# Designing a minibinder against glycine cleavage system H protein

The target is glycine cleavage system H protein from Actinomycetes.

Target sequence: MYPDDLKYTVEHEWLRLPGEHEGSVRVGITDYAQDALGDIVYVSLPEVGDTVEAAATCGELESTKSVSDIYAPVSGEVVARNETLDATPELVNNDPYGGGWLFEVVPSDPTQLDDLLEADAYVATLEG

Starting binder sequence: SKPREHSGNHPPEVLALLDRIVPELLELRAQAREAHALGLISKKQMEEIKAFAKAQMKEVERIDRQ

The two are predicted to dock like this:
């Protein structure tokens, strides 16, 4: 399942872009990524106030079988992190597009949003 | 979720050993987190142990691909 109203990266992250009156982008991982990783047991997220750089690692997802990096999809300042994942990391598996969100960032360079994939383009990358 | 896949051309006993190493490294990471939560090690010490384990997991993946 890959919602049409989200943008995607080749690193299997989704972004919910802000509406007209919002300034932040919400970030999570796709259904493909959570299935491939397996049961998430720990999530390391950037702190509110941290600056992240596009394509650089900014956190980790640890499953029962692997550790995977979280890549910042855009440069900016982190303004929220999903505190529920400290106690309930399985939300990443069970609700990747809702309660399993990771963090929110205010883009420092909005032109980076133009490089993101639409759902159809993202799905095509999975079929290679 | 799927089991860890092997892409290298190794004898079965080598593959079994590699499969045992990864869970031990994940356990080391979990133990470091627990020790920090108990106040037994600093955040910096926890992060160093976690990074070490992660680096070894990446080396295992490299070996597995050969």
């Amino acid at each position: 399942m890959y919602p049409d109203d989200l943008k995607y990266t080749v690193e299997h992250e989704w972004l919910r872009l802000p509406g007209e009156h919002e300034g932040s982008v919400r970030v999570g991982i796709t259904d493909y990524a959570q299935d491939a990783l397996g049961d998430i047991v720990y999530v390391s997220l950037p702190e509110v106030g941290d600056t992240v750089e596009a394509a650089a690692t900014c956190g980790e997802l640890e499953s029962t079988k692997s550790v995977s990096d979280i890549y910042a999809p855009v440069s900016g300042e982190v303004v929220a992190r999903n505190e529920t994942l400290d106690a309930t990391p399985e939300l990443v598996n069970n609700d990747p597009y809702g309660g399993g969100w990771l963090f929110e960032v205010v883009p420092s360079d909005p032109t980076q949003l133009d490089d993101l994939l639409e759902a159809d383009a993202y799905v095509a990358t999975l079929e290679g | 979720s799927k089991p860890r896949e092997h892409s290298g051309n190794h004898p079965p006993e080598v593959l079994a050993l590699l499969d045992r190493i990864v869970p031990e490294l994940l356990e080391l990471r979990a133990q470091a987190r627990e020790a920090h939560a108990l106040g037994l090690i600093s955040k910096k010490q926890m992060e160093e142990i976690k990074a070490f384990a992660k680096a070894q997991m990446k080396e295992v993946e490299r070996i597995d691909r050969q």

Every structure and every effect on binding described here comes from computation rather than experiment.

## 1. L26E and K50V

Q: In predicted binding, is the L26E, K50V mutant an improvement or a regression from the starting design?

A: A large regression. In the starting binder, L26 on helix 1 rests against target E62, K65 and S66, while K50 on helix 2 only grazes target Y42 and E60. The mutant cannot be placed reliably on the target. A new negative charge beside target E62 may be to blame, though the two mutations are not separated. The starting sequence remains the working design.

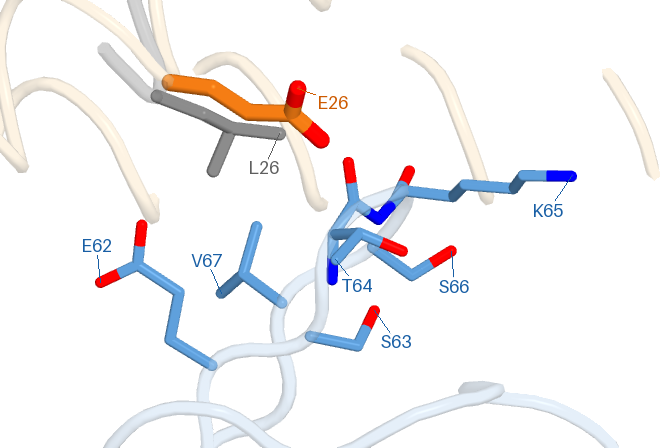
L26E near target E62, K65 and S66, with the old side chain gray, the new one orange and target residues blue. Each close-up shows one of several predicted models, with close polar atoms joined by dashes; a bond that most other predictions lack is treated as absent in the text.

## 2. R29K and K50M

Q: Can you tell me whether R29K with K50M compromises predicted binding?

A: Yes, severely. Binder R29, on helix 1, forms salt bridges with target E60 and E62 and lies against E62 and V67, whereas binder K50 makes little contact. The mutant has no dependable bound arrangement. Lysine keeps the charge but lacks arginine's broad guanidinium group, which may be needed to span the glutamates, although this pair alone cannot assign the blame.

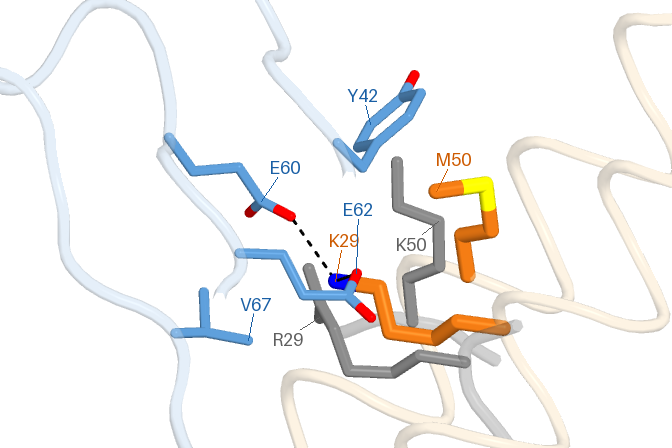
R29K and K50M with target Y42, E60, E62 and V67.

## 3. K2Y and K58R

Q: With K2Y and K58R, would the binder be expected to hold the target more firmly?

A: Yes, more firmly. On binder helix 2, R58 keeps the lysine's salt bridge to target D69 and adds a hydrogen bond to the backbone of target V67. Binder position 2, in a loop, only brushes target K65 with either side chain. Arginine's extra hydrogen-bond donors offer a plausible explanation, but neither mutation is tested alone here. Both enter the working design.

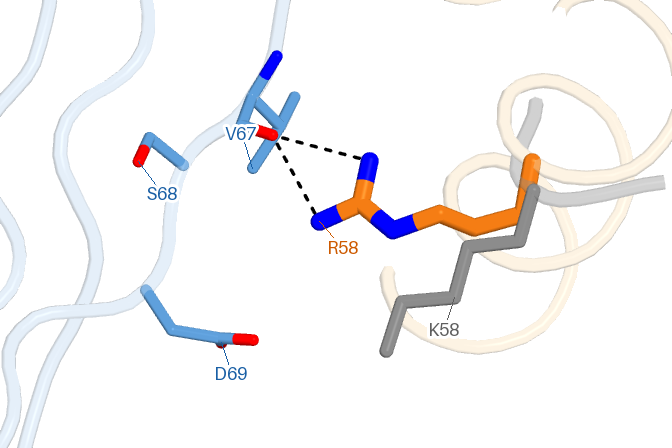
K58R with target V67, S68 and D69.

## 4. R58P

Q: Could you let me know whether R58P is likely to hurt the interaction?

A: Yes, it is predicted to hurt. Proline gives up the salt bridge to target D69 and the hydrogen bond to target V67, with no lasting contact in return. The binder shifts, and its M57 comes away from target S66. Proline may also distort helix 2, so the cost could extend beyond the lost side chain. R58 stays.

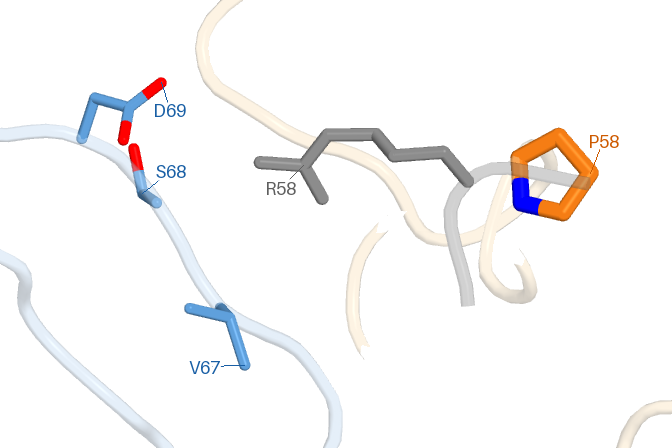
R58P with target V67, S68 and D69.

## 5. K54Y

Q: Is K54Y a predicted improvement or a regression relative to the working design?

A: A large regression. Binder K54, on helix 2, sits against target E60 and V67 and forms salt bridges with target E60 and D69. With tyrosine there, no trustworthy complex emerges. A flexible, positive side chain appears to suit this acidic spot, where a bulky neutral ring cannot supply the same charge pairing.

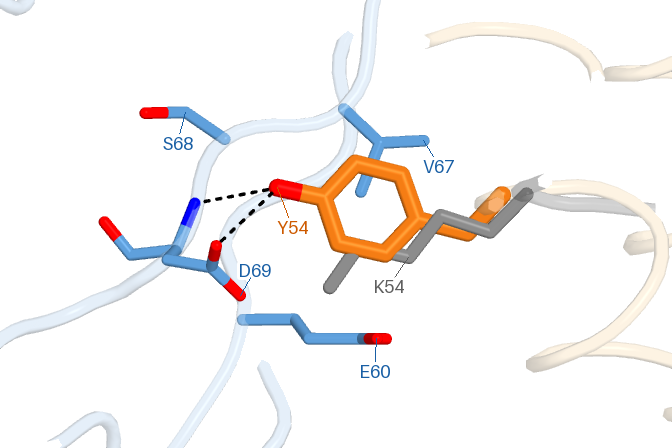
K54Y with target E60, V67 and D69.

## 6. R29N

Q: Does R29N compromise modelled binding?

A: Yes, badly. The binder no longer settles into a reliable position on the target. Asparagine is polar, but it is short and uncharged, so it probably cannot replace either the arginine's salt bridges to target E60 and E62 or its reach toward target V67. The working design keeps R29.

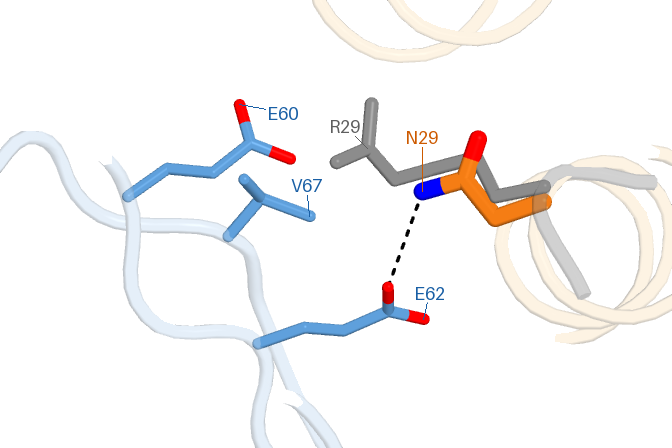
R29N with target E60, E62 and V67.

## 7. R33K

Q: Would a binder carrying R33K be predicted to grip the target more firmly?

A: No, less firmly. Binder R33, on helix 1, lies against target Y42 and forms a salt bridge with target E62. Lysine preserves the salt bridge but loses the tyrosine contact. This suggests that charge is only part of the job: arginine's flat guanidinium group also makes a good partner for an aromatic ring.

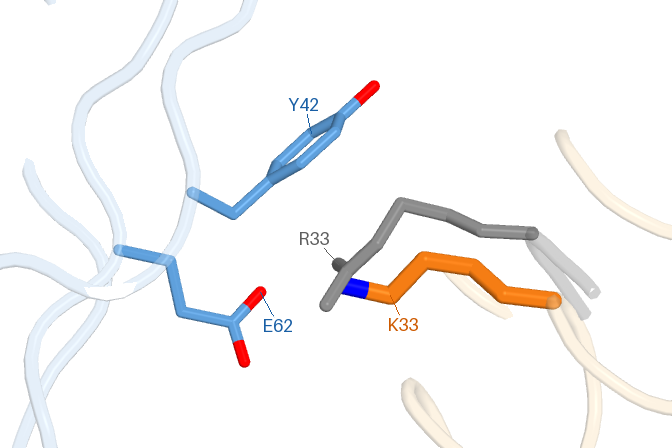
R33K with target Y42 and E62.

## 8. R33P

Q: Is R33P likely to harm the interaction with the target?

A: Yes, the predicted harm is large, and the mutant yields no credible bound structure. Proline has neither the charge to pair with target E62 nor arginine's reach toward target Y42. It also lacks the backbone amide hydrogen that a helix relies on, so it may bend helix 1 close to binder R29.

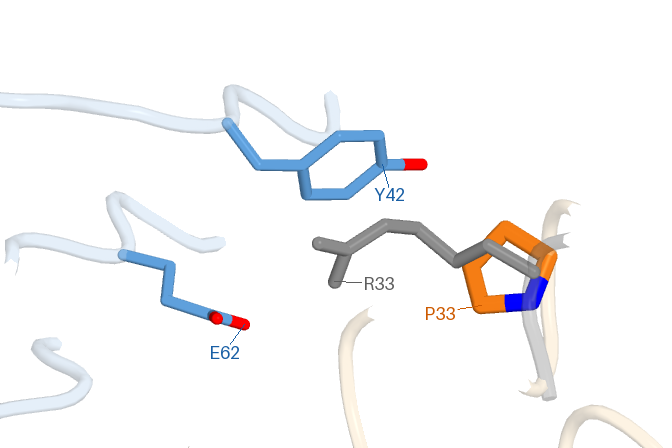
R33P, with the mutant laid onto the earlier design's pose, beside target Y42 and E62.

## 9. R33Y and M57V

Q: For computed binding, is R33Y with M57V a step forward or a step back?

A: A long step back. In the working design, R33 engages target Y42 and E62, and M57 on helix 2 leans on target S66 and V67. The mutant's placement is too uncertain to read contacts from. Tyrosine removes a positive charge, while valine is shorter than methionine and less comfortable in a helix. Either could contribute, and neither is kept.

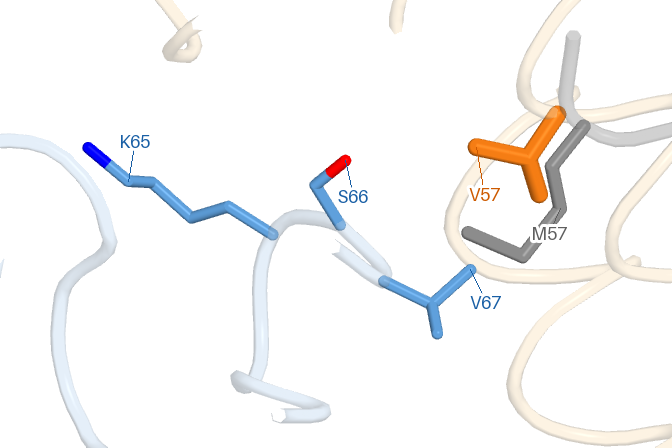
M57V with target K65, S66 and V67.

## 10. K50M

Q: Can you tell me if K50M on its own compromises binding?

A: It doesn't; it strengthens predicted binding. Where the lysine only skims target Y42 and E60, methionine settles against Y42, and binder K43 gains a salt bridge to target E47. A flexible nonpolar side chain seems to suit the tyrosine ring. K50M joins the working design, and its success points to R29K as the likelier problem in mutant 2.

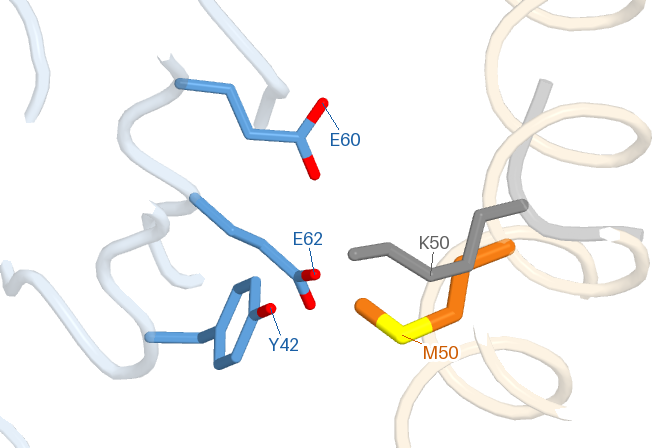
K50M with target Y42, E60 and E62.

## 11. Y2K

Q: If Y2K restores the starting lysine, is the binder expected to hold on more firmly?

A: No, about as firmly as before. In this comparison, neither side chain at this loop position keeps a consistent contact with the target, which fits the lack of change. It also suggests that K58R supplies the gain in mutant 3. The working design keeps Y2.

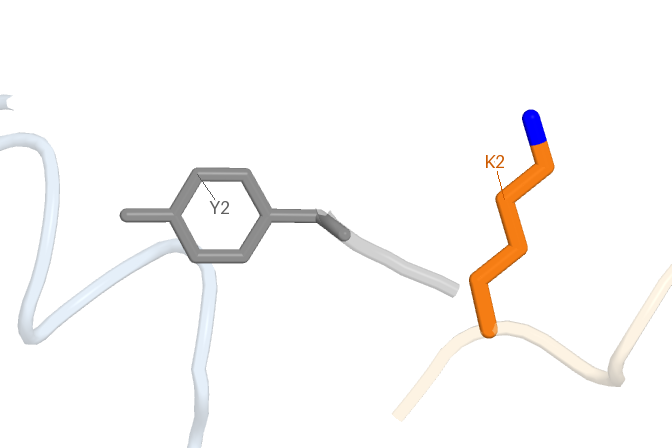
Y2K, with the old binder laid onto the new pose and no target residue near enough to draw.

## 12. P23D

Q: Could you say whether P23D is likely to hurt the interaction?

A: No, it is predicted to help. Binder position 23, on helix 1, has no persistent target contact as either proline or aspartate. Elsewhere, target S66 gains contact with binder L26 and loses it with binder M57. The contacts do not clearly explain the gain, though removing a proline may let the helix sit better. P23D is carried forward.

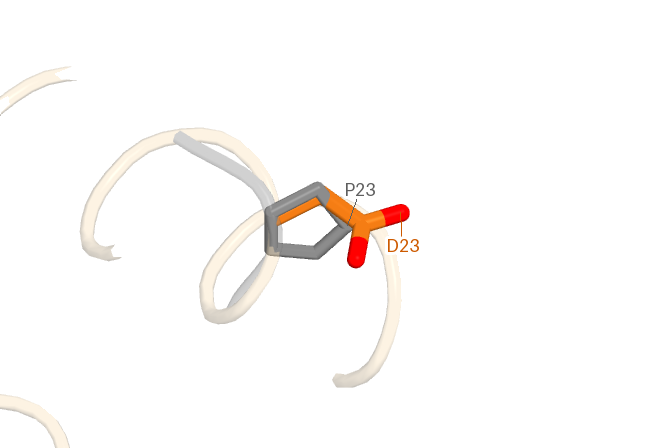
P23D, with no target residue near enough to draw.

## 13. V22Q and R29Y

Q: Is the V22Q, R29Y mutant an improvement or a regression in modelled binding?

A: A large regression. Binder Y29 lies against target E60, E62 and V67 and hydrogen-bonds to E60, but the arginine's salt bridges are gone. Also on helix 1, position 22 loses its faint contact with target K65, and L26 parts from target E62. Lost charge is a likely cause, in line with R29N, although V22Q may contribute.

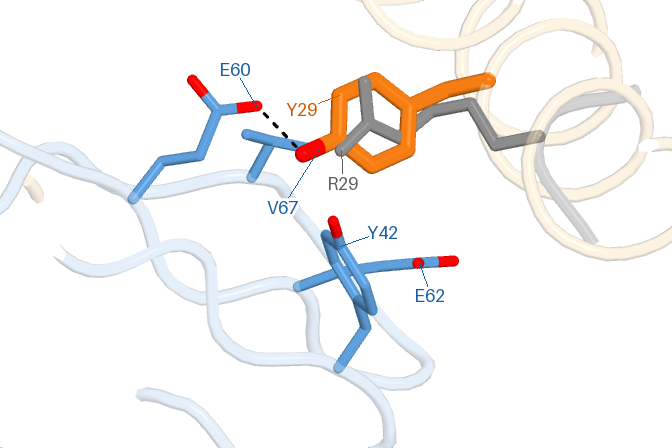
R29Y with target Y42, E60, E62 and V67.

## 14. L26W and R58K

Q: Do L26W and R58K together compromise predicted binding?

A: Yes, severely, leaving no reliable model of the complex. Tryptophan may be too large for the space that binder L26 fills against target E62, K65 and S66. R58K removes the arginine that bonds to the backbone of target V67. Since the starting design docks with K58, suspicion falls more on L26W, but that mutation is not tested alone.

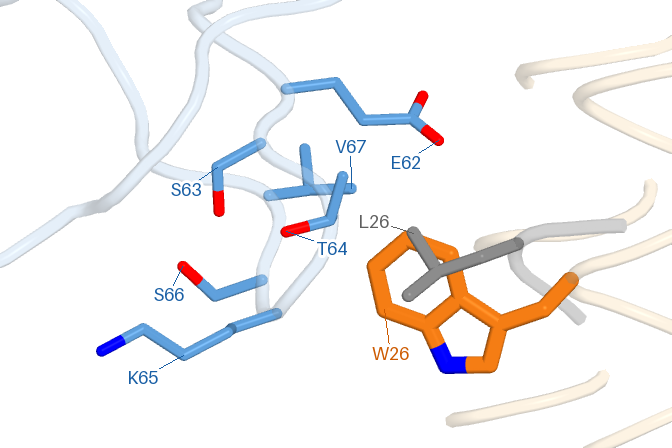
L26W with target E62, K65, S66 and their neighbours.

## 15. Y2K and M57I

Q: Given Y2K and M57I together, would the modelled binder hold the target more firmly?

A: Yes, more firmly. In the current working design's model, Y2 rests against target H12, A33, L37 and S68. K2 instead forms a salt bridge with target D35 and a hydrogen bond to its backbone. Binder M57 sits against target V67, while I57 only grazes S66 and V67.

Binder R4 also gains contact with target K65, and binder E61 a hydrogen bond to target S66. Y2K alone makes little difference in mutant 11, so the gain may reflect M57I, the combination or the changed background. Both mutations are kept.

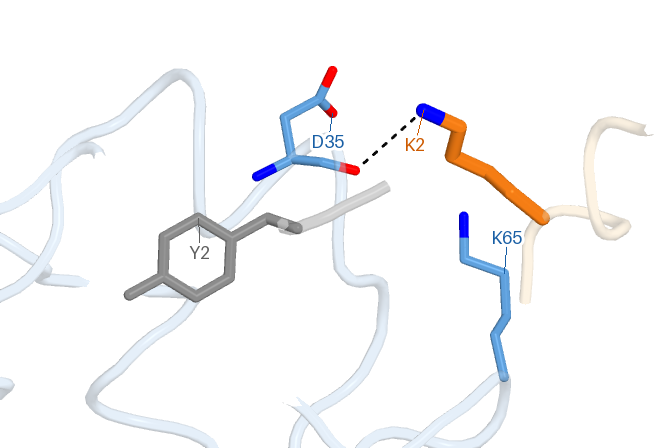
Y2K, with the old binder laid onto the new pose, near target D35 and K65.

## 16. K43Y

Q: Would you expect K43Y to hurt the interaction?

A: No, the predicted interaction stays about the same. Binder K43, on helix 2, now has only a glancing contact with target E47, and tyrosine makes no stable contact. The salt bridge seen in mutant 10 therefore seems dispensable in this design. With nothing gained, K43 stays.

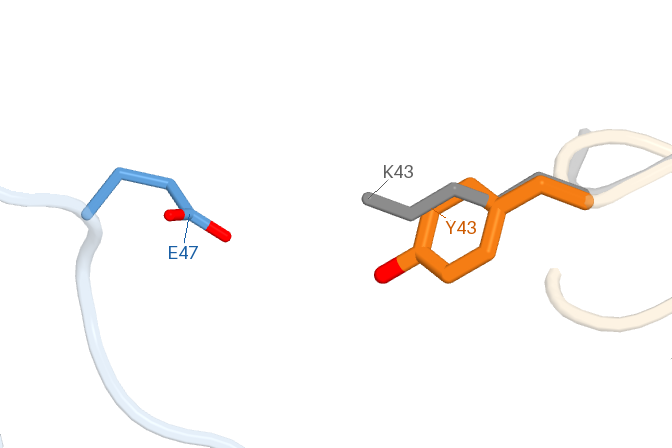
K43Y with target E47.

## 17. D23T and R33N

Q: Does D23T with R33N count as an improvement or a regression in predicted binding?

A: A large regression. Binder N33 still touches target Y42 but has no salt bridge to target E62, and T23 loses the aspartate's marginal contact with target T64. Read alongside R33K, this suggests that position 33 needs both the charge and the ring contact, though D23T may share the blame.

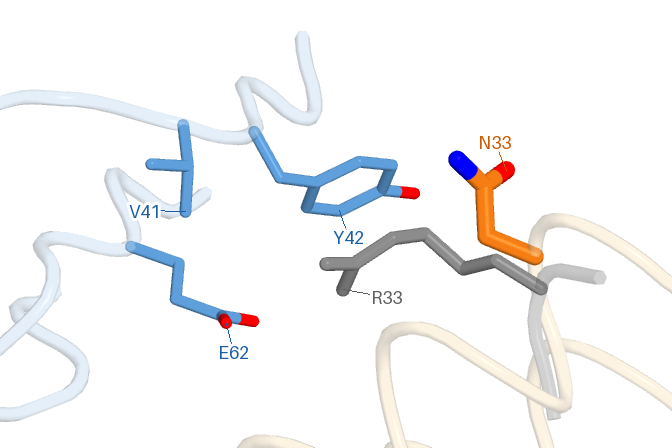
R33N with target V41, Y42 and E62.

## 18. R29N and R33E

Q: Can you tell me whether R29N with R33E compromises computed binding?

A: Yes, heavily, and no convincing bound position is found. The binder loses the arginines that pair with target E60 and E62, and E33 would bring a negative charge toward that acidic patch. R29N is already very damaging alone, so any added repulsion remains an inference.

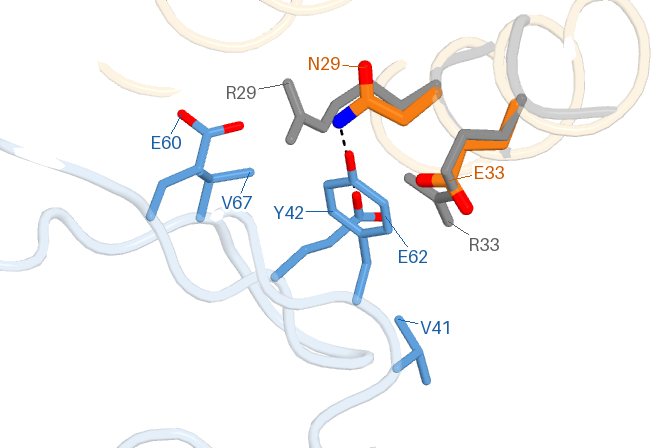
R29N and R33E with target Y42, E60, E62 and V67.

## 19. R29M

Q: With R29M, would the binder be predicted to hold on more firmly?

A: No, far less firmly. Methionine preserves the packing against target E62 and V67 but cannot form the salt bridges to E60 and E62. Binder E61 also loses its hydrogen bond to target S66. Filling the space is apparently not enough without arginine's charged tip, so R29 stays.

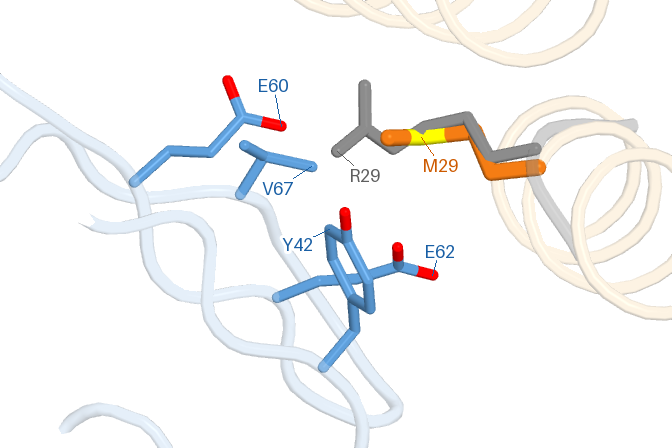
R29M with target Y42, E60, E62 and V67.

## What this target wants from a binder

The best design overall is mutant 15, which differs from the start by P23D, K50M, M57I and K58R. Its predicted binding is far better than the starting design's, and its interface is modelled with confidence.

Final binder sequence: SKPREHSGNHPPEVLALLDRIVDELLELRAQAREAHALGLISKKQMEEIMAFAKAQIREVERIDRQ

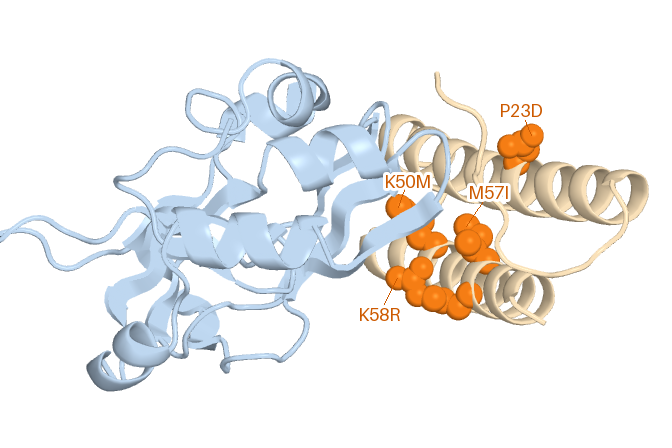
The whole final complex, with the target pale blue, the binder pale orange and side chains that differ from the start as orange spheres.

Above all, the predictions favor long, positive side chains facing the target's acidic strand residues E60, E62 and D69. On binder helix 1, R29 pairs with target E60 and E62, while R33 pairs with target E62 and lies against Y42. On helix 2, K54 links target E60 and D69, and R58 reaches target D69 and the backbone of V67. Every mutant that replaces one of these four binder residues fares worse.

Around those charges, the models favor moderately sized nonpolar side chains: binder M50 against target Y42, and binder L26 against target E62, K65 and S66. Further contacts come from binder K2 with target D35, binder R4 with the backbone of target T64 and K65, and binder E61 with target S66, though their separate value is uncertain. Aspartate is preferred to proline at binder position 23, while position 43 accepts lysine or tyrosine.

The predictions argue against proline at binder positions 33 and 58, and against removing the positive charge at 29, 33 or 54. Even lysine falls short at 33, and probably at 29. On the weaker evidence of paired mutations, acidic or very bulky side chains at position 26 are also best avoided.